The target is a C40 family peptidase from Pontibacter. The site is a mostly helical surface patch, together with the loops and strands beside it, and the binder is a 68-residue minibinder that meets it with two helices.

Target sequence: MERDWIRAGGDAPAGELITYAMSLMGTPYKYGGTTDSGFDCSGFTSHVFQEFGVPISRSSTTQSEDGIAVSRDEAQPGDLVIFTGTNPHVREPGHVGIVISEPGDTISFVHSSSNGGVKISQVEGTGYDVRFLGVRRVL

Starting binder: QKRLLKRLLKFRKRLKEFLRKVKRKKKKKKNRKYYSYEEEEDEYIQFKIMKKEFKRQLKEFLEELKKQ

Folding the sequences together gives this model.
């Protein structure tokens, strides 16, 4: 499988990182939160990556500039996916998640949402599609 | 390592909790006043993705144990 994110350019950290992120499913959303008692969107991503020694910026705005840019169809497990806030006409970063899908697939991501806490969402076919800004690779 | 096993077991626990949530939403769907099609599909999609990822990570963990 040439597209296996563990084999294709990731290593054990990406798989273990996603396992850890998944173990946090259902943690409530908390504005400014960075711990497993509650996370905001970028607090969740920074917490997960810090657990594996990969410091990323604290805000979704600054996380949109971390690492390198990756095209949408090349997004892979462990990449950051960046979205606008709830007003998609304001093209500024306002939300972020961790990609879990394979390159070329519908993008699925795990994130801390103000609507439900740590959960999985998809980009294509949802409101996240119009809010999509980009993908950043920090691993 | 033992930390990865702990995370996998916690992931499994979350997967089982999520399955219960999906089943509970099915019961409430029969009482249509409290449930929307979009909410049920979203939770089912989440469950499928979690299950696939758990199977993948478990396989990788077991392969790593063979090397020790």
């Amino acid at each position: 499988m040439e597209r296996d994110w563990i084999r294709a350019g990731g290593d054990a950290p990406a798989g273990e990182l996603i396992t850890y992120a998944m173990s946090l499913m259902g943690t409530p959303y908390k504005y400014g939160g960075t711990t497993d008692s509650g996370f905001d969107c970028s607090g969740f991503t920074s917490h997960v990556f810090q657990e594996f020694g990969v410091p990323i910026s604290r805000s979704s705005t600054t996380q949109s500039e971390d690492g390198i840019a990756v095209s949408r169809d090349e997004a892979q497990p462990g990449d950051l996916v960046i979205f606008t806030g709830t007003n998609p006409h304001v093209r500024e970063p306002g939300h972020v998640g961790i990609v879990i899908s394979e390159p070329g697939d519908t993008i699925s991501f795990v994130h801390s949402s103000s609507n439900g806490g740590v959960k999985i969402s998809q980009v294509e076919g949802t409101g996240y599609d119009v809010r999509f800004l980009g993908v950043r690779r920090v691993l | 390592q033992k930390r990865l096993l702990k995370r996998l077991l916690k992931f499994r626990k979350r997967l089982k909790e999520f399955l219960r949530k999906v089943k509970r939403k099915k019961k409430k769907k029969k009482n249509r006043k409290y449930y929307s099609y979009e909410e049920e599909e979203d939770e089912y999609i989440q469950f499928k993705i979690m299950k696939k990822e758990f199977k993948r990570q478990l396989k990788e963990f077991l392969e790593e144990l063979k090397k020790q």

Binder helix 1 lies along the target from Glu16 to Met25 and near Glu51 and Phe52, while helix 2 reaches toward Glu102 and the strand bearing Ile120. Every structure and effect described here comes from computation, not experiment. Each mutant is compared with the parent sequence, the best design up to that point.

## Mutant 1: Arg7 and Met50

With Arg7 to Ser and Met50 to Ala, the modelled interface is plausibly more stable. Arg7 gives up a salt bridge to target Glu51 and packing against Tyr20 and Phe52, and the small serine rests on Thr19. Ala50 keeps target Met25 but no longer reaches Ile120.

Neighbors adjust: binder Arg3 now touches Phe52 and hydrogen bonds to the Glu51 backbone, while binder Arg14 moves its backbone bond from Ser23 to Leu24. Shorter side chains may let the helices settle better, though neither substitution can be credited alone. This mutant becomes the parent sequence.

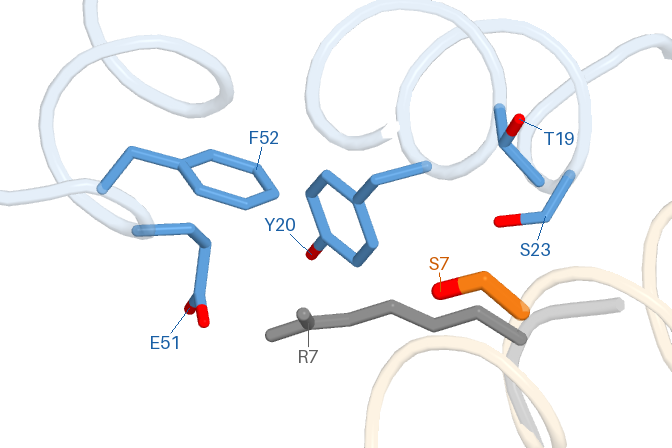
Arg7 to Ser near target Thr19, Tyr20, Glu51 and Phe52, with the old side chain gray, the new one orange and target residues blue. The close-ups each come from a single predicted structure, whose polar contacts are dashed; only those that persist from model to model count as bonds in the text.

## Mutant 2: Leu4 and Gln46

The mutant with Leu4 to Met and Gln46 to His ranks about level with the parent sequence for predicted binding. Methionine covers target Glu16 and Thr19 as leucine does. Histidine preserves the hydrogen bond to the Ile120 backbone and exchanges contact with Lys119 for Ser121. Both appear to do their predecessors' jobs, and neither is kept.

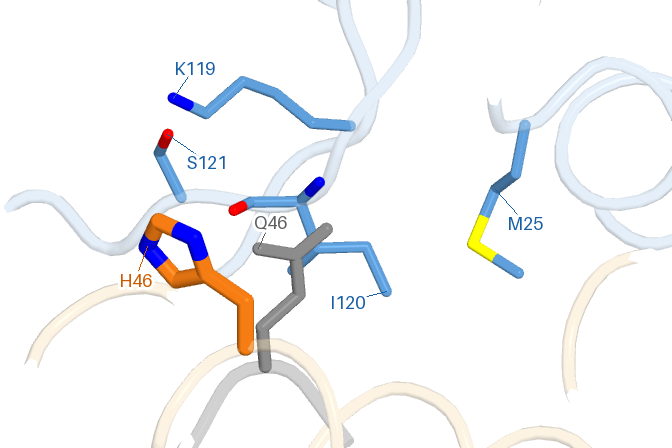
Gln46 to His beside target Lys119, Ile120 and Ser121.

## Mutant 3: Ser7

According to the model, Ser7 to Leu moves binding downward. Leucine leans on target Tyr20 instead of Thr19. Binder Arg3 gains a salt bridge to Glu51, but binder Arg14 slips from Met25 toward Ser23. The branched side chain may disturb how helix 1 sits, and serine stays.

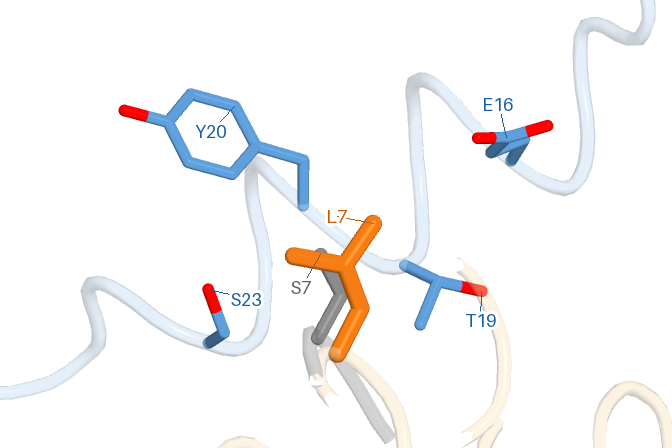
Ser7 to Leu with target Thr19 and Tyr20.

## Mutant 4: Phe11

Following Phe11 to Trp, the binder is predicted to bind much more weakly. Tryptophan retains phenylalanine's contacts with target Met22 and Ser23 and adds Thr19. However, binder Arg14 and Gln46 lose their hydrogen bonds to the backbone of Leu24 and Ile120, respectively. The larger ring probably props both helices out of position, so it is discarded.

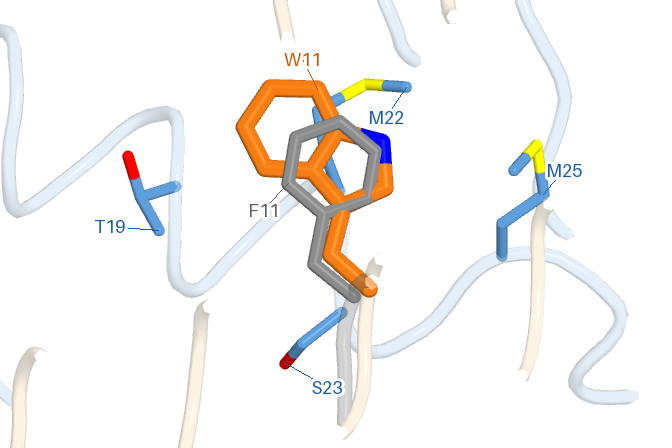
Phe11 to Trp against target Thr19, Met22 and Ser23.

## Mutant 5: Lys10

For Lys10 to Gln, the computed change in binding is negligible. Either side chain lies against target Ser23, which suggests that the positive charge contributes little here. The parent sequence is unchanged.

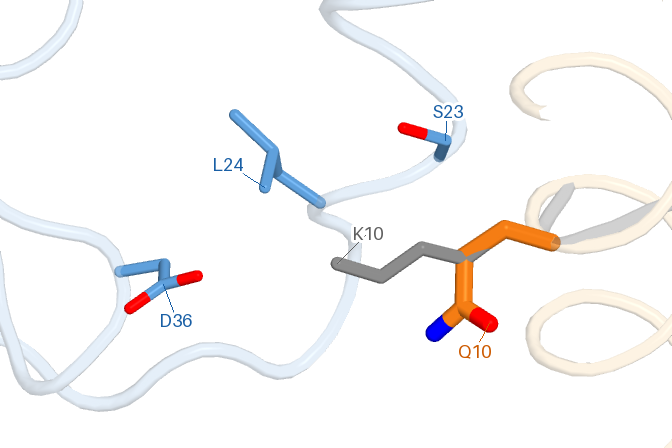
Lys10 to Gln near target Ser23 and Leu24.

## Mutant 6: Ile49

After Ile49 to Tyr, the predicted interface is likely far less stable. Isoleucine nestles against target Ser108, Ile120 and Gln122. Tyrosine gains a hydrogen bond to Gln122 but leaves the other two, and a polar bond seems a poor exchange for close hydrophobic packing on these strands. Isoleucine is retained.

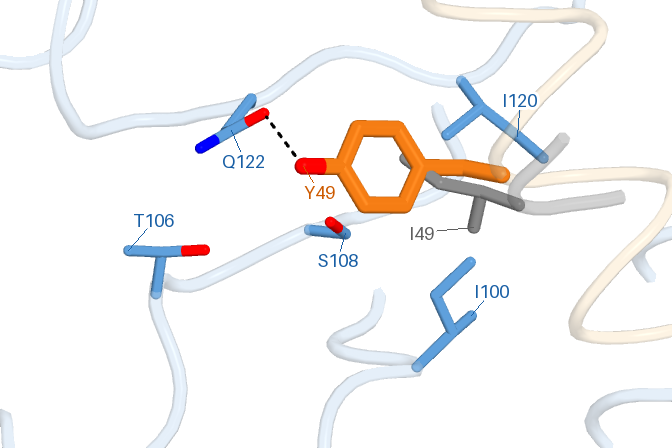
Ile49 to Tyr by target Ser108, Ile120 and Gln122.

## Mutant 7: Arg3 and Phe11

Arg3 to Met with Phe11 to His ranks far below the parent sequence in predicted binding. The model cannot place this binder reliably, so its new contacts are unknown. In the parent, Arg3 forms a salt bridge with target Glu16, bonds to the Glu51 backbone and touches Phe52. Methionine cannot supply those polar interactions, and histidine is a more polar partner for target Met22 than phenylalanine. Either could be responsible, and both are dropped.

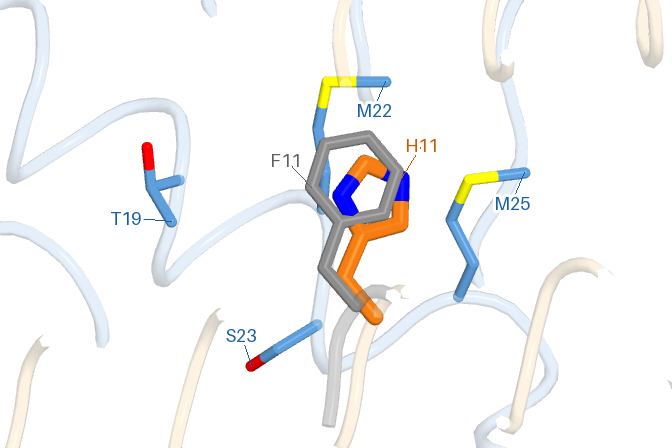
Phe11 to His with target Met22 and Ser23.

## Mutant 8: Leu4

Modelled binding falls sharply with Leu4 to Asp. Leucine lies over target Glu16 and Thr19, whereas aspartate loses Thr19 and brings a negative charge close to Glu16. Binder Arg14 also loses its bond to the Leu24 backbone. Charge repulsion and reduced packing are the likely causes, and leucine stays.

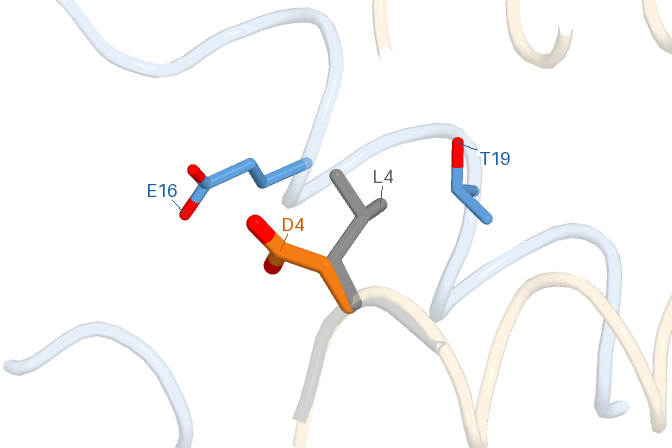
Leu4 to Asp next to target Glu16 and Thr19.

## Mutant 9: Arg56

With Arg56 to Lys, the binder is expected to hold the target more strongly. In the current parent sequence, arginine only grazes target Glu102, but lysine forms a salt bridge with it. Both are positive, so the gain probably reflects how well the charged tip is placed. Lys56 is carried forward.

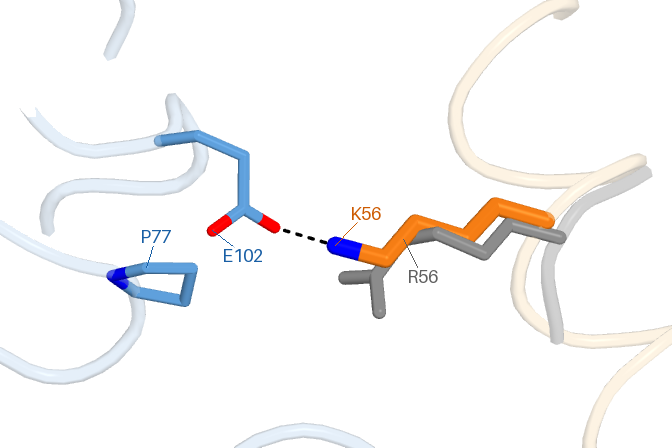
Arg56 to Lys near target Glu102.

## Mutant 10: Phe11 and Gln57

Phe11 to Ile plus Gln57 to Val produces a large decrease in predicted binding. Isoleucine still meets target Met22 and Ser23 and adds Thr19. Valine touches Thr19 but cannot hydrogen bond to it as glutamine does, and it no longer reaches Gly15.

Binder Arg14 loses its bonds to Leu24 and Thr27, and new packing elsewhere on helix 2 apparently fails to compensate. The two effects cannot be separated, and the mutant is set aside.

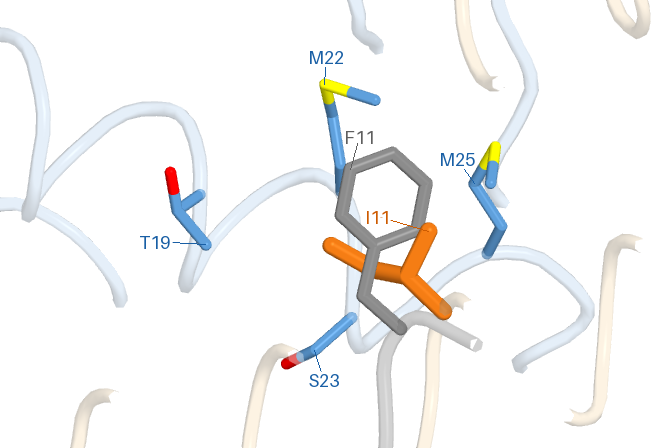
Phe11 to Ile among target Thr19, Met22 and Ser23.

## Mutant 11: Phe11 and Arg14

The computed interface is plausibly less stable after Phe11 to Met and Arg14 to Ala. Methionine keeps the contacts with target Met22 and Ser23. Alanine hardly reaches the target, forfeiting arginine's hydrogen bonds to Thr27 and to the backbone of Leu24 and Met25. That loss is a reasonable explanation, although removing the aromatic ring may also matter. Neither substitution is adopted.

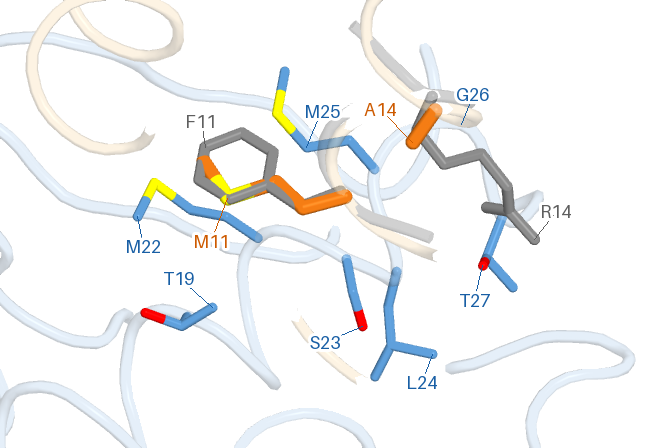
Arg14 to Ala and Phe11 to Met along target Met22 to Thr27.

## Mutant 12: Leu4 and Tyr44

Measured against the parent sequence in the model, Leu4 to Met with Tyr44 to Ile ranks higher for binding. Met4 covers the same target residues as leucine, Glu16 and Thr19, and position 44 has no persistent target contact before or after. The contacts do not explain the gain. Since Met4 also appears in the neutral mutant 2, it cannot simply be given the credit. Both substitutions enter the parent sequence.

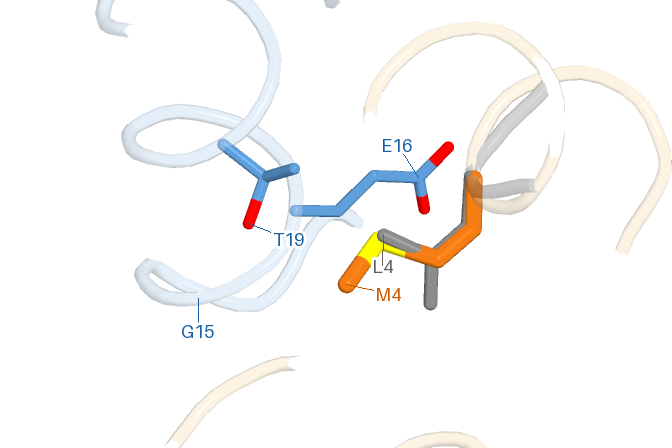
Leu4 to Met beside target Glu16 and Thr19.

## Mutant 13: Gln46

The model has binding going down after Gln46 to Thr. Threonine still touches target Lys119 and Ile120 and bonds to the Ile120 backbone, so the contacts offer no clear reason. Its short, beta-branched side chain may suit the helix less well, or reach the strand less comfortably. Glutamine remains.

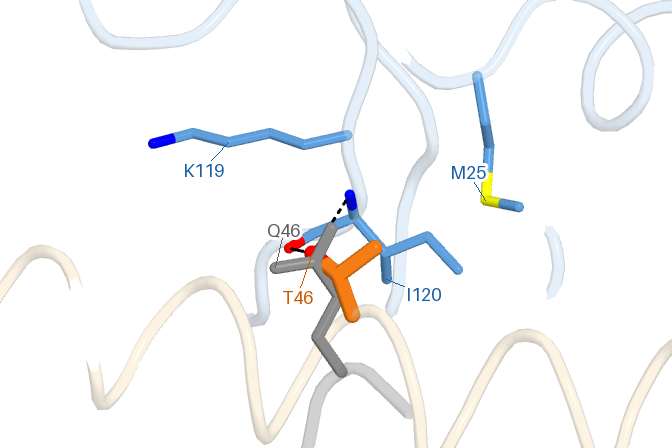
Gln46 to Thr beside target Lys119 and Ile120.

## Mutant 14: Ile45 and Gln57

Following Ile45 to Phe and Gln57 to Ile, predicted binding is far weaker. No dependable bound arrangement emerges, so any explanation is tentative. In the parent, Ile45 just brushes target Gln122, while Gln57 touches Gly15 and hydrogen bonds to Thr19, a bond that an isoleucine side chain cannot make. The pair is rejected.

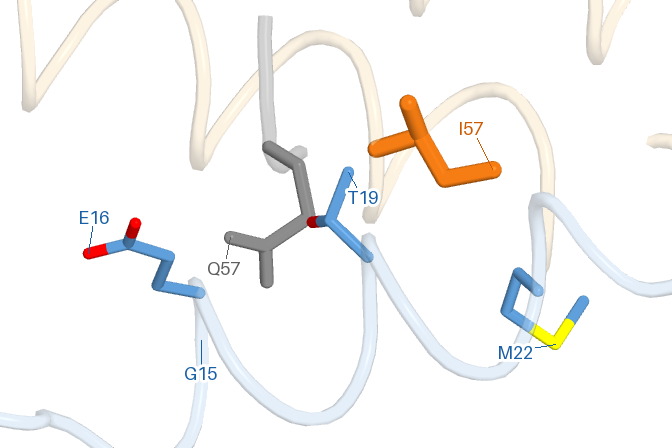
Gln57 to Ile near target Gly15 and Thr19, with the mutant laid onto the earlier design's pose.

## Mutant 15: Gln57

For Gln57 to Ile alone, the predicted change in binding is a steep decrease. Isoleucine rests on target Thr19 without the hydrogen bond or the Gly15 contact. The binder shifts, and its Glu53 loses touch with target Ile18.

This substitution is therefore damaging even without Phe45. Together with the valine in mutant 10, it suggests that glutamine's amide helps fix helix 2 in place. Gln57 stays.

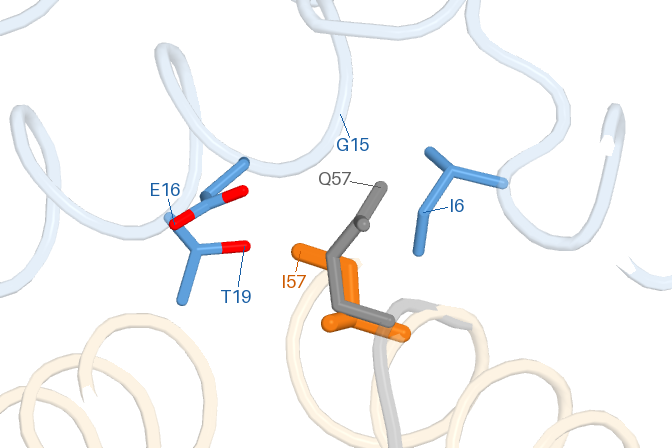
Gln57 to Ile with target Gly15, Glu16 and Thr19.

## Mutant 16: Lys10 and Gln46

With Lys10 to Gln and Gln46 to Glu, the modelled interface is about as stable as before. Gln10 stays on target Ser23. Glu46 retains its contact and backbone bond with Ile120, but loses Lys119 and forms no salt bridge to it despite the opposite charge. Like histidine, glutamate seems an adequate stand-in here. The parent sequence stands.

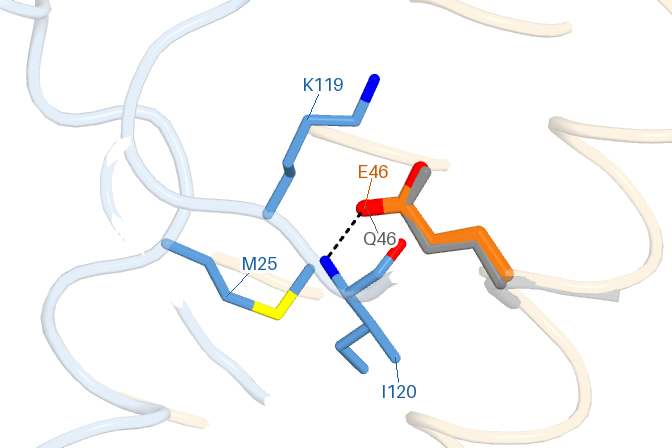
Gln46 to Glu near target Lys119 and Ile120.

## Mutant 17: Ser7 and Arg14

The mutant carrying Ser7 to Tyr and Arg14 to Lys roughly ties with the parent sequence for predicted binding. Tyrosine spreads from target Thr19 over Glu16, Tyr20 and Phe52 and hydrogen bonds to Glu51, while binder Arg3 loses its bond to the Glu51 backbone. Lysine touches Ser23 and Met25 but lacks arginine's hydrogen bonds.

A gain at one position may offset a loss at the other, although neither substitution is tested alone. Neither is kept.

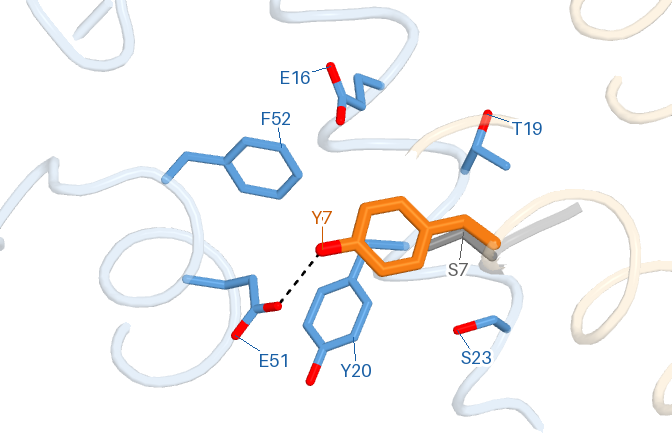
Ser7 to Tyr among target Glu16, Thr19, Tyr20, Glu51 and Phe52.

## What the target wants

The best design overall is mutant 12, which carries Leu4 to Met, Arg7 to Ser, Tyr44 to Ile, Met50 to Ala and Arg56 to Lys. It ranks far above the starting binder for predicted binding, and its interface is modelled with confidence.

Final binder: QKRMLKSLLKFRKRLKEFLRKVKRKKKKKKNRKYYSYEEEEDEIIQFKIAKKEFKKQLKEFLEELKKQ

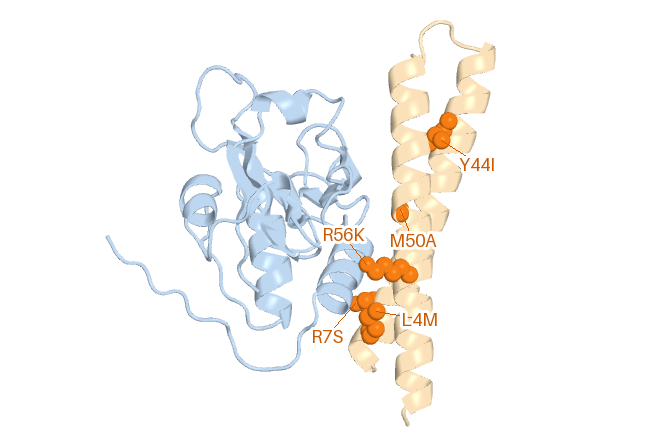
The final complex, with the target pale blue, the binder pale orange and side chains that differ from the start as orange spheres.

On binder helix 1, the predictions favor a hydrophobic residue at position 4 over target Glu16 and Thr19, and phenylalanine at 11 against Met22 and Ser23. Arg3 and Arg14 supply hydrogen bonds at either end of this stretch, though their replacements are tested only in pairs. Position 7 does better with serine than leucine, yet tyrosine is tolerated alongside Lys14, so size alone is not the rule. Position 10 accepts lysine or glutamine.

On helix 2, they favor a longer polar side chain at 46 to bond with the target's Ile120 backbone, isoleucine at 49 against the strands, lysine at 56 for Glu102 and glutamine at 57 for Thr19. Alanine appears sufficient at 50, beside Met25.

The predictions argue against aspartate next to target Glu16, larger rings at binder positions 11 and 49, threonine at 46 and branched hydrophobic residues at 57. Above all, they disfavor extra local contact that comes at the cost of established hydrogen bonds or close packing.